Supplementary note: serial replacements in a nanobody modelled against an Immunity protein 63 domain-containing protein

Target, Immunity protein 63 domain-containing protein from *Rosistilla oblonga* (possibly one domain of it): MVNVDRLARLKILATSLHEAMSRYDFSDSGLNLQHFPSECCHQACKLLTMFLFDHGFTEIEKCVGSRPDDPTGEHLWIIVEGFIVDITAYQFDDTLERAIVASDSSWHTQFHGRKKQFGKEQEPLGQFVSRMKIQYASFYEELKQEASRIATE
Starting binder, a nanobody (VHH) of 123 residues: QVKLEESGGGSVQAGGSLRLSCAASGHTYDDYVMGWFRQVPGKEREGVARISTEDGDTWYADSVRDRFTISQDNAKNTVYLQMNSLKLEDTAIYYCTLYPRGSSFKGRRNYVWGQGTQVTVSS

This is the structural model for those sequences.
């Protein structure tokens, strides 16, 4: 597979999920998603992972980043087949793309980042996704259908 | 409402040890972080250590790395800070905190704070 084609597909999917999440009413979800993209980067990472896994992307890692001037705070994004994918970065700087998909990113270099696995130690990604689909059953299938519709426009 | 119950502070000579604990009760976020900040009077609070309850991911300030260890007992919604090899500069009020994982690091934060526990290190 050519990396350029995978990058373009990731960009379409990440952008489409961002658009679906921006329109969706999360007020009854019980999650900190009602002010997306603000204060919800971990939940966004989980939804991105679920959505991308459903579209055939199985090499996904979580990245947890901190900065020297707020070392206890966190910003989270994902790494998909070596690409940075981040749909909440623009909460910090509105000149950023809404969905960043890149092989490198100067903006992300401000963080001391650590790669982490999703879920429990040694849990396969597919098992994590299945558990999250149960946990988010009240909204995820509707969100996924809308994001998939946007992705085929 | 989430409430934090702190214990374990006190006075100790330099080189000694203390163990702080913090128990959370009430509703908590889906995935959350617990930890400690400390404050010397007249200065801003600074982060000391934190742990993500979901995956055990930890962070330590450079000034305490290798001397302090944070750990969790998820069955009790409790975190512990083992403070070894204490120094005079560790004297501060230590505040337990709890916040959702992935909180933005700039501007406003949804942190829950304990009442604070004095730790005094003397020579």
């Amino acid at each position: 597979m050519v990396n350029v084609d995978r990058l373009a597909r990731l960009k379409i999917l990440a952008t489409s999920l961002h658009e679906a999440m921006s329109r969706y009413d999360f007020s009854d979800s019980g999650l900190n998603l009602q002010h997306f993209p603000s204060e919800c980067c971990h939940q966004a990472c989980k939804l991105l992972t679920m959505f991308l896994f459903d579209h055939g992307f199985t090499e996904i890692e979580k990245c947890v980043g901190s900065r020297p001037d707020d070392p206890t705070g966190e910003h989270l994004w994902i790494i998909v087949e070596g690409f940075i994918v981040d749909i909440t970065a623009y909460q910090f700087d509105d000149t950023l793309e809404r969905a960043i998909v890149a092989s490198d990113s100067s903006w992300h270099t401000q963080f001391h980042g650590r790669k982490k696995q999703f879920g429990k130690e040694q849990e396969p990604l597919g098992q994590f996704v299945s558990r999250m689909k149960i946990q988010y059953a009240s909204f995820y299938e509707e969100l996924k259908q809308e994001a998939s519709r946007i992705a085929t426009e | 409402q989430v409430k934090l119950e702190e214990s374990g502070g006190g006075s100790v000579q330099a080189g000694g040890s203390l163990r702080l604990s913090c128990a959370a009760s009430g509703h908590t976020y889906d995935d959350y972080v617990m930890g400690w900040f400390r404050q010397v009077p007249g200065k801003e609070r600074e982060g000391v250590a934190r742990i993500s309850t979901e995956d055990g991911d930890t962070w330590y300030a450079d000034s305490v790395r290798d001397r302090f260890t944070i750990s969790q007992d998820n069955a009790k919604n409790t975190v512990y800070l083992q403070m070894n090899s204490l120094k005079l500069e560790d004297t501060a009020i230590y505040y337990c905190t709890l916040y959702p994982r992935g909180s933005s690091f700039k501007g406003r934060r949804n942190y829950v704070w304990g009442q604070g526990t004095q730790v005094t290190v003397s020579s």

Both chains are numbered sequentially from the first residue shown, so the nanobody numbers do not follow an antibody scheme. All structures and all binding effects described here are computed; none is measured, and whether any of these designs binds in reality is unknown.

The modelled site on the target is strongly charged and mixed in sign. Basic residues K46, K62, R114 and K116 lie near an acidic loop containing D69, D70 and E74, with P71, T72 and G73 between them. H42, V64, L76 and F92 offer less polar surface, and the loop residues L31, N32, H35 and E39 complete the site. In the starting design, CDR1 places D30 and D31 against the target's K46. CDR2 directs E54 and D55 to K62 and D57 to R114 and K116, while R50 pairs with E74 and W59 packs on P71 and T72. In CDR3, R101 pairs with E74 and packs on H42 and V64, S104 meets F92, and F105 lies against R67, D70, G73 and F92. Each mutant below is built on the best design so far and compared with it.

The first mutant carries the replacement D55->T in CDR2. It is predicted to be severely harmful, and the best design so far remains the starting one. D55 forms a salt bridge with the target's K62. Threonine is uncharged and cannot replace that pairing, which may be why the mutant has no confidently modelled pose; its new contacts therefore cannot be read.

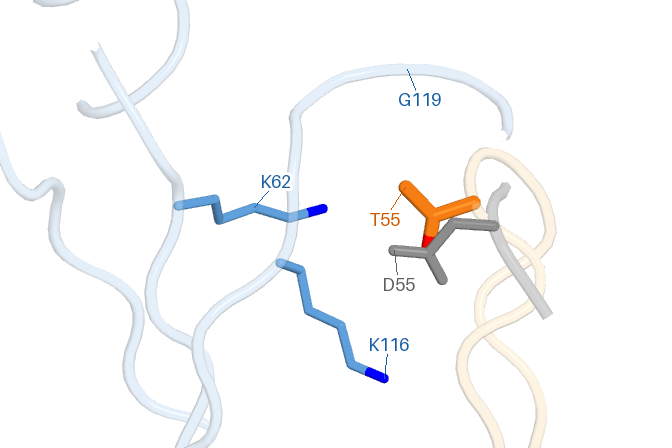
Close-up of D55->T, with the old side chain in gray, the new one in orange and the target's K62, K116 and G119 in blue. In every panel, a dashed line is a polar contact in that particular model; a bond that most other predictions lack is treated as absent in the text.

The next mutant combines two CDR3 replacements, Y99->G and N110->D. Together they are predicted to be harmless, with affinity about unchanged, and neither is carried forward. Y99 only grazes the target's T72, and G99 has no steady contact. N110 sits at the margin near E39, whereas D110 lies loosely near N32 and Q34. Elsewhere, the binder's D31 exchanges its salt bridge with K46 for a hydrogen bond to H42, E54 loses its salt bridge with K62, and P100 comes to rest on N32. The weak starting contacts at 99 and 110 fit a small effect, though the pair cannot show what each replacement does alone.

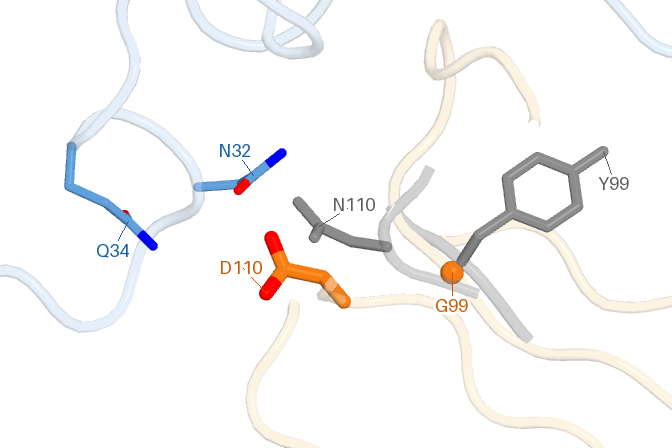
Close-up of Y99->G and N110->D, with the old binder laid onto the new pose and the target's N32 and Q34 shown.

Two CDR2 acids are then replaced by aromatics, D55->W and D57->F. Predicted affinity decreases sharply, and the best design so far does not change. D55 pairs with the target's K62, and D57 pairs with R114 and K116 despite lying close to the like-charged E74. The mutant has no confident pose. A likely reason is the loss of two negative charges from a basic patch, but the shares of the two replacements cannot be separated.

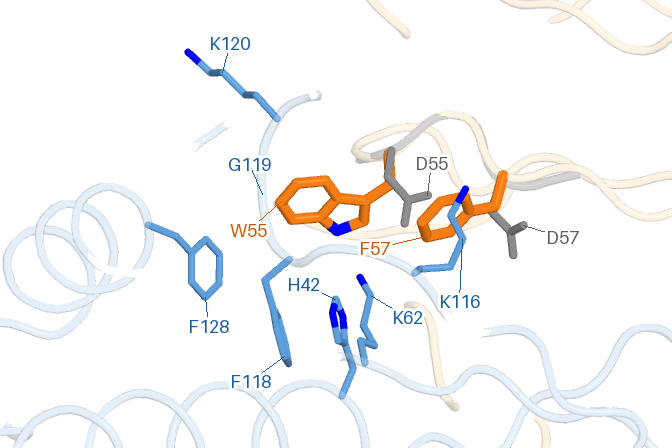
Close-up of D55->W and D57->F, with the mutant laid onto the earlier design's pose and target residues including K62, K116, F118 and F128 shown.

In CDR3, S104->T makes a small change of side chain. It is expected to enhance affinity, and the mutant becomes the best design so far. S104 packs on the target's F92. T104 keeps that contact and adds hydrogen bonds to E39 from both its backbone and its side chain, while the neighboring F105 gains a backbone hydrogen bond to D70. Threonine keeps serine's hydroxyl and adds a methyl group, a combination that plausibly suits a spot between an aromatic ring and an acid.

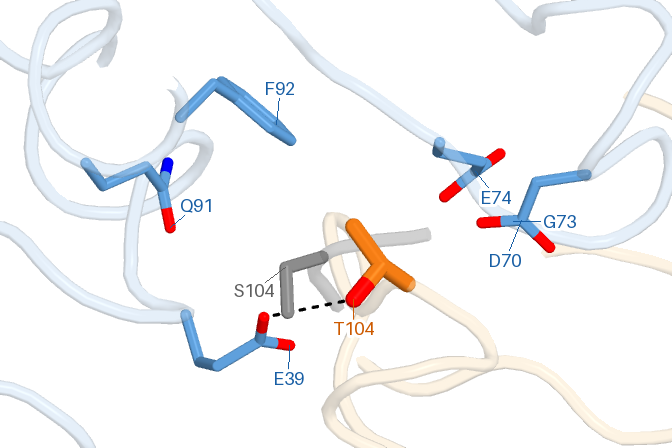
Close-up of S104->T, with target residues including E39, D70, E74 and F92 shown.

The replacement R101->V, also in CDR3, is expected to reduce affinity, so R101 stays. R101 packs on the target's H42, V64 and L76 and forms a salt bridge with E74, although it also lies near the like-charged K62 and R114. V101 keeps only the packing on H42. The backbone hydrogen bond from G102 to E74 disappears as well, and a new salt bridge from D55 to K116 does not make up for the losses. Valine is probably too small to cover this surface, and it has no charge to offer E74.

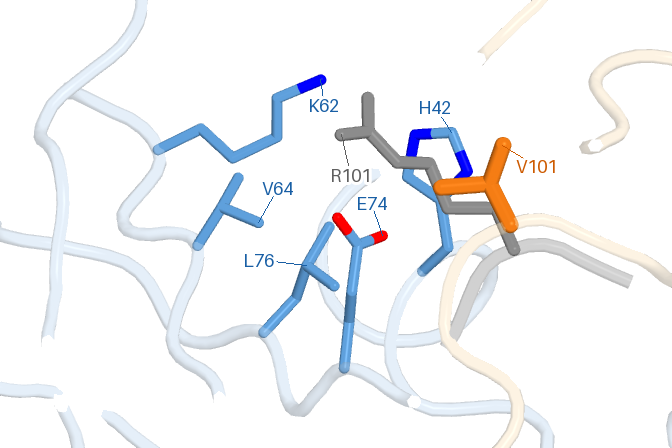
Close-up of R101->V, with the target's H42, K62, V64, E74 and L76 shown.

One mutant pairs D31->Y in CDR1 with N110->S in CDR3. The combination is predicted to be harmful and is not kept. D31 packs on the target's H42 and forms a salt bridge with K46; Y31 packs on Q43 instead. S110 gains a hydrogen bond to E39, where N110 has only marginal contact. G102 again loses its backbone hydrogen bond to E74. Loss of the negative charge facing K46 is a reasonable suspect, but this mutant alone cannot assign the blame.

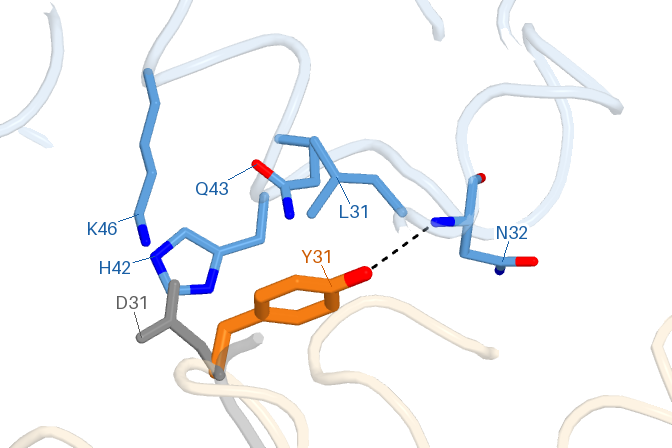
Close-up of D31->Y, with the target's L31, N32, H42, Q43 and K46 shown.

Y99->R and G107->F are introduced together in CDR3. Predicted affinity increases, and both replacements are carried forward in the new best design so far. R99 keeps the hydrogen bond that Y99 makes to the backbone of the target's T72, now with a positive side chain beside an acidic loop. G107 is marginal to E39, while F107 packs on it. D55 also comes to pack on K116, and R101 is no longer close to R114. The added charge and the added bulk may each help, but the gain belongs to the pair.

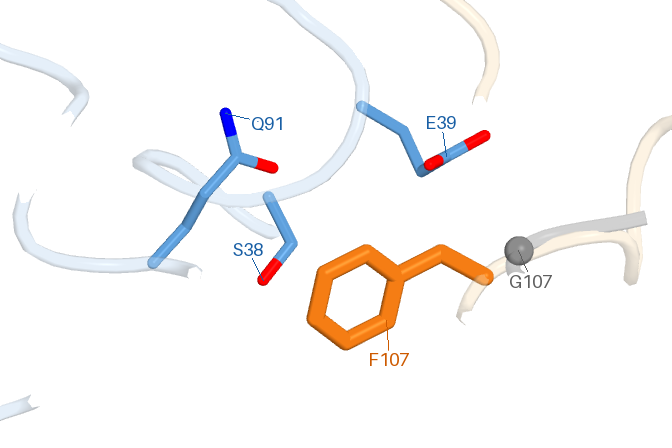
Close-up of G107->F, with the target's S38, E39 and Q91 shown.

The next mutant joins E54->D in CDR2 with F107->G in CDR3, the latter restoring the starting residue. The pair is predicted to be roughly neutral, so E54 and F107 both stay. D54 keeps the salt bridge with the target's K62 but not the hydrogen bond E54 makes to H42. G107 gives up the packing on E39. R101 loses contact with V64 and L76, and R109 with H35, while D55 gains a salt bridge with K62. Retaining a negative charge at position 54 may explain the tolerance there. The result also hints that F107 is not essential, unless one replacement masks the other.

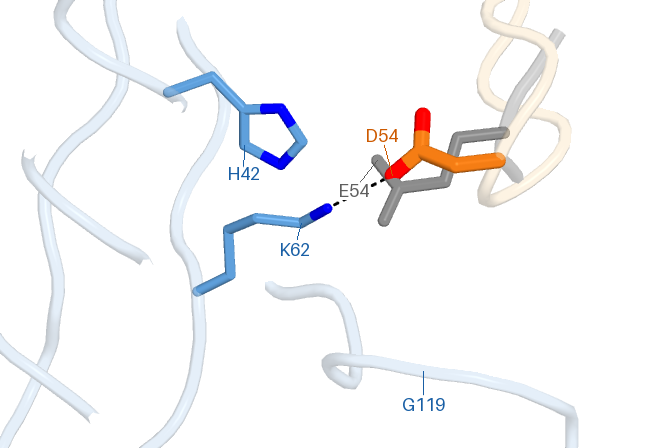
Close-up of E54->D, with the target's H42, K62 and G119 shown.

R101->H and N110->Q form another CDR3 pair. Together they are expected to hurt affinity badly, and neither is adopted. H101 hydrogen-bonds to the target's H42 and E74 and still packs on H42, but it loses the packing on V64 and L76 and the salt bridge with E74. Q110 gains contacts, with a hydrogen bond to N32 and both packing and a backbone hydrogen bond to E39. Histidine's shorter reach over the nonpolar surface may contribute, yet the contacts do not account for so large a drop.

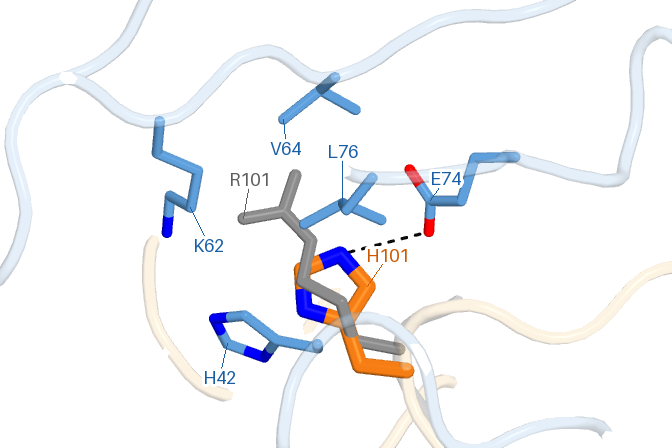
Close-up of R101->H, with the target's H42, K62, V64, E74 and L76 shown.

R109->S, near the end of CDR3, is predicted to be harmless, and the best design so far keeps R109. The arginine side chain packs on the target's H35, whereas S109 makes no steady contact. That single packing contact therefore appears to be worth little in the prediction.

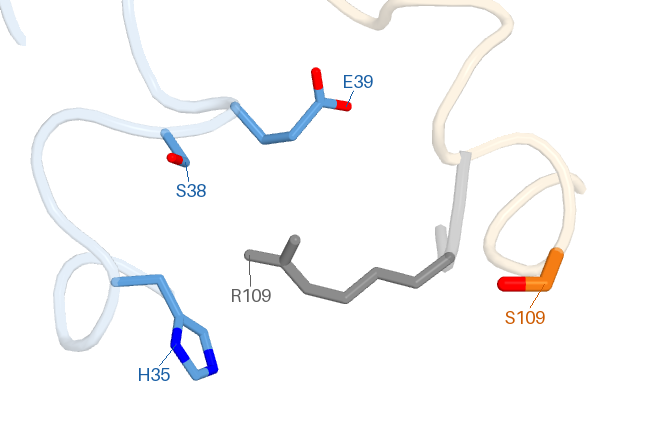
Close-up of R109->S, with the target's H35, S38 and E39 shown.

V33->Y in CDR1 and D55->Y in CDR2 are tested together. The mutant is predicted to be strongly harmful, and both original residues remain. V33 only skims the target's E74, while D55 packs on K116 in this background. No confident pose is found for the mutant. Tyrosine at 55 removes a negative charge from a lysine-rich area, as threonine and tryptophan do, but the added bulk at 33 could be equally responsible.

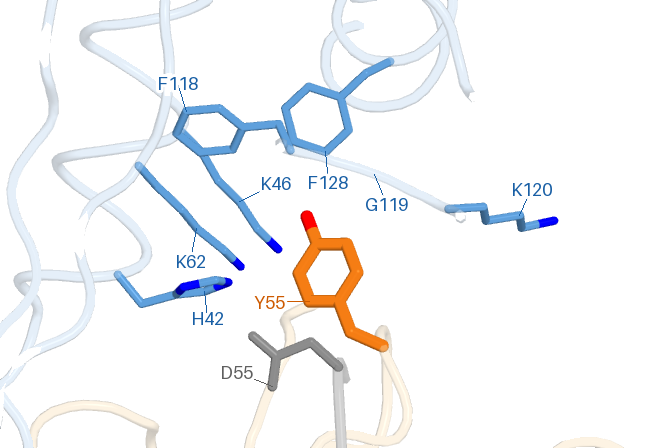
Close-up of D55->Y, with target residues including K46, K62, F118 and F128 shown.

N110->S is now made alone. It is predicted to leave affinity about the same, and N110 is retained. N110 lies marginally near the target's N32 and E39; S110 forms a hydrogen bond to E39 without visible benefit. Since serine is tolerated here by itself, D31->Y becomes the likelier cause of the earlier pair's loss, with the caution that the two tests use different backgrounds.

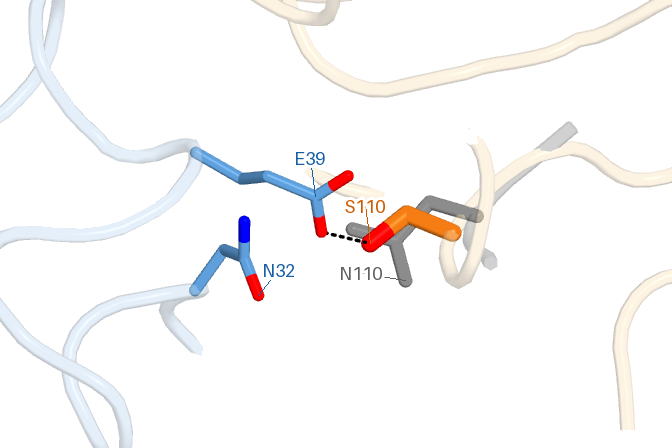
Close-up of N110->S, with the target's N32 and E39 shown.

At position 104, T104->W brings in a much larger aromatic. It is expected to reduce affinity greatly, and T104 stays. T104 packs on the target's F92. W104 touches far more, packing on R67, D70, G73, E74, H75 and F92 and hydrogen-bonding to the backbone of E74. The longer contact list does not explain the loss; the side chain's size may impose a cost that contacts do not reveal.

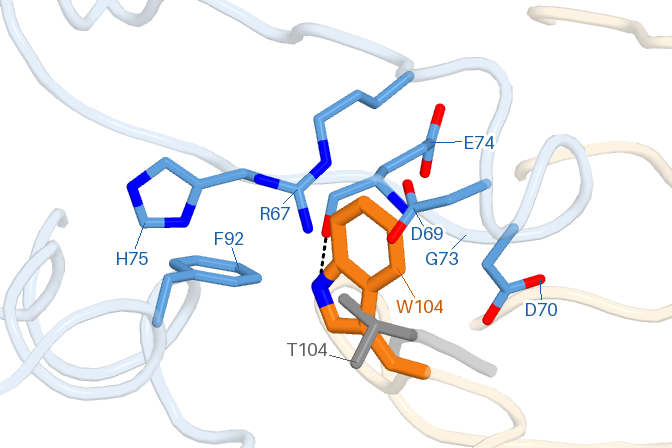
Close-up of T104->W, with target residues including R67, D70, E74 and F92 shown.

G102->H places a side chain where the CDR3 loop has none. Predicted affinity decreases heavily, and G102 is kept. The glycine makes a backbone hydrogen bond to the target's E74. The mutant has no confident pose, so the fate of that bond is unknown, but a bulky residue may simply not fit here.

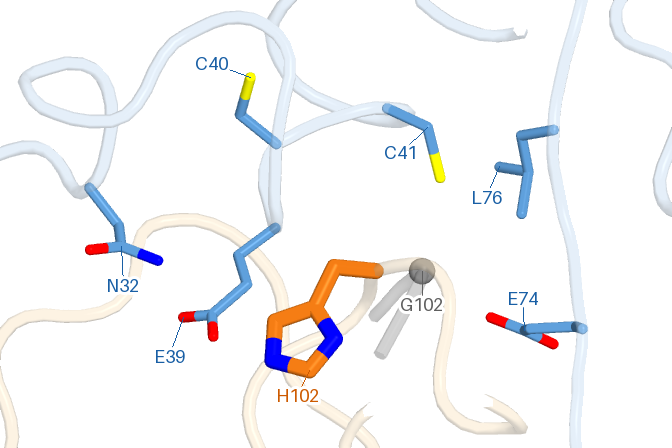
Close-up of G102->H, with target residues including N32, E39, H42's neighbor C41, E74 and L76 shown.

Position 101 is revisited with R101->Y. This replacement is expected to help, and the mutant becomes the best design so far. Y101 packs on the target's H42, E74 and L76. It gives up the arginine's salt bridge with E74 and its contact with V64, but also its closeness to the like-charged K62. In CDR1, Y29 now packs on N32, and D30 packs on L31 and hydrogen-bonds to Q43. A large aromatic without a positive charge seems to suit this mixed surface better than arginine, and better than the smaller valine.

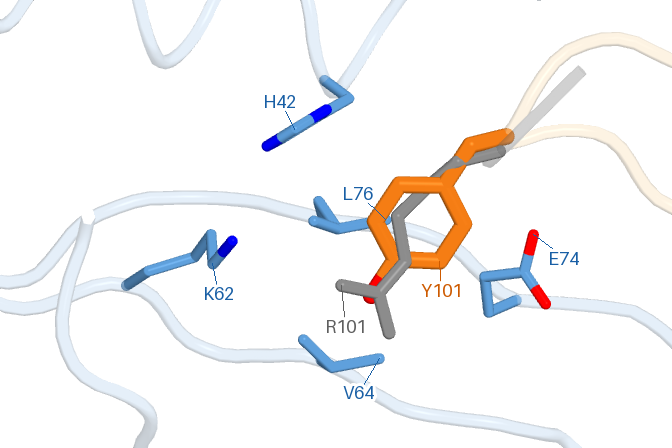
Close-up of R101->Y, with the target's H42, K62, V64, E74 and L76 shown.

The CDR3 replacement F105->W exchanges one aromatic for a larger one. It is predicted to be harmful, and F105 remains. Both residues make the same backbone hydrogen bond to the target's D70. Around them, however, K106 loses its backbone hydrogen bond to D70, and R109 and N110 lose theirs to E39, while F107 gains packing on E39. The extra size may disturb the neighboring loop.

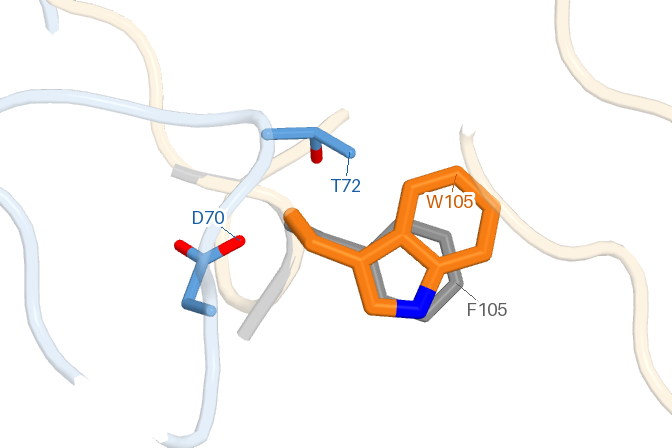
Close-up of F105->W, with the target's D70 and T72 shown.

S52->A removes a hydroxyl group in CDR2. The change is expected to hurt, and S52 stays. Neither residue has a steady contact with the target, so direct contacts do not explain the result. Nearby, R50 loses its hydrogen bond to the backbone of T72, E54 loses its salt bridge with K62, and D55 moves its salt bridge from K116 to K62. Serine may support the CDR2 loop from within, but the contacts cannot confirm this.

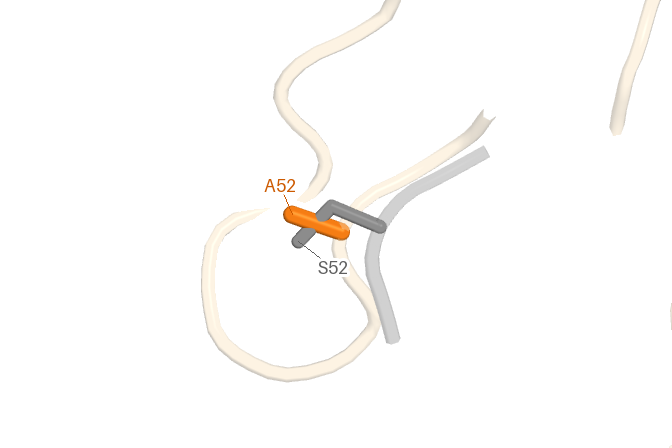
Close-up of S52->A, where no target residue is close enough to be drawn.

In CDR1, Y29->Q exchanges an aromatic for a polar side chain. It is predicted to be highly harmful, and Y29 is retained. Y29 packs on the target's N32; Q29 packs on G30 instead. R50 loses its hydrogen bond to the backbone of T72, and E54 moves its salt bridge from K62 to K46. Loss of the broad aromatic surface is a plausible cause, although the contact changes look modest beside the size of the predicted effect.

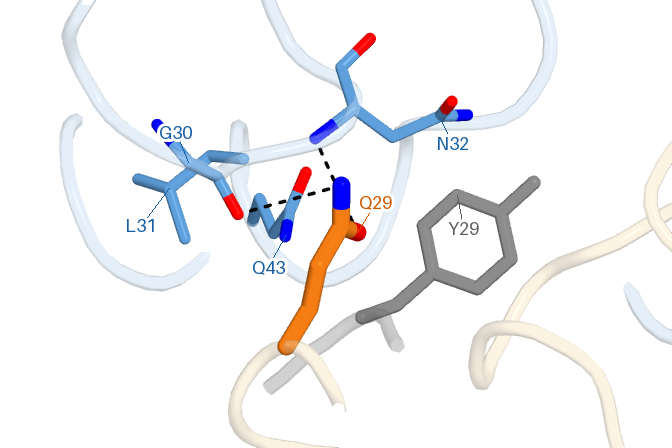
Close-up of Y29->Q, with the target's G30, L31, N32 and Q43 shown.

The overall best is thus the R101->Y mutant, which carries Y99->R, R101->Y, S104->T and G107->F. Its predicted affinity is much higher than that of the starting design, and its interface is confidently modelled.

Final design: QVKLEESGGGSVQAGGSLRLSCAASGHTYDDYVMGWFRQVPGKEREGVARISTEDGDTWYADSVRDRFTISQDNAKNTVYLQMNSLKLEDTAIYYCTLRPYGSTFKFRRNYVWGQGTQVTVSS

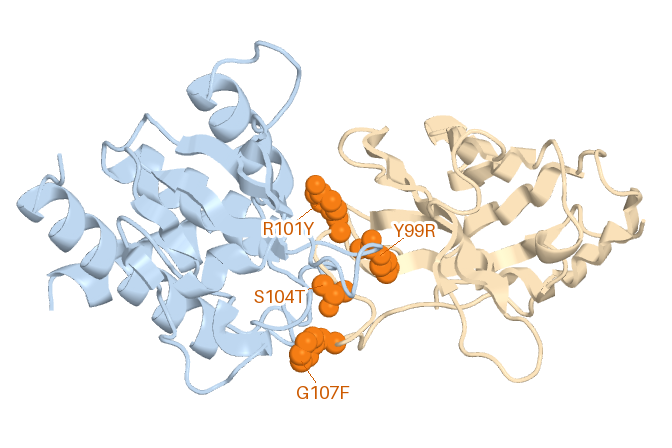
The whole final complex, with the target in pale blue, the binder in pale orange and the side chains that differ from the start as orange spheres.

Taken together, the predictions favor a binder that matches the target's mixed charges and covers the less polar surface between them. Acids suit the basic patch: D30 and D31 face K46, E54 faces K62, and D55 and D57 face K116, with D57 also pairing with R114. Every mutant that loses the acid at 55 fares far worse, though only D55->T tests that position alone. Aspartate appears acceptable at 54, on the evidence of one pair. On the acidic loop, R50 and R99 supply positive charge near E74, but the benefit of R99 is known only in combination with F107.

Position 101 favors a large aromatic over H42 and L76; arginine is workable, valine is worse, and histidine fails in a pair. Position 104 favors a small side chain with a hydroxyl, threonine above serine, and not tryptophan. Phenylalanine is preferred to tryptophan at 105, glycine to histidine at 102, and tyrosine to glutamine at 29. S52 is best left alone even though it does not touch the target. Positions 109 and 110 tolerate serine and offer little predicted gain. The main things to avoid are removing acids that face the lysines, forcing bulk into the tight parts of CDR3, and assuming that more contacts mean stronger binding.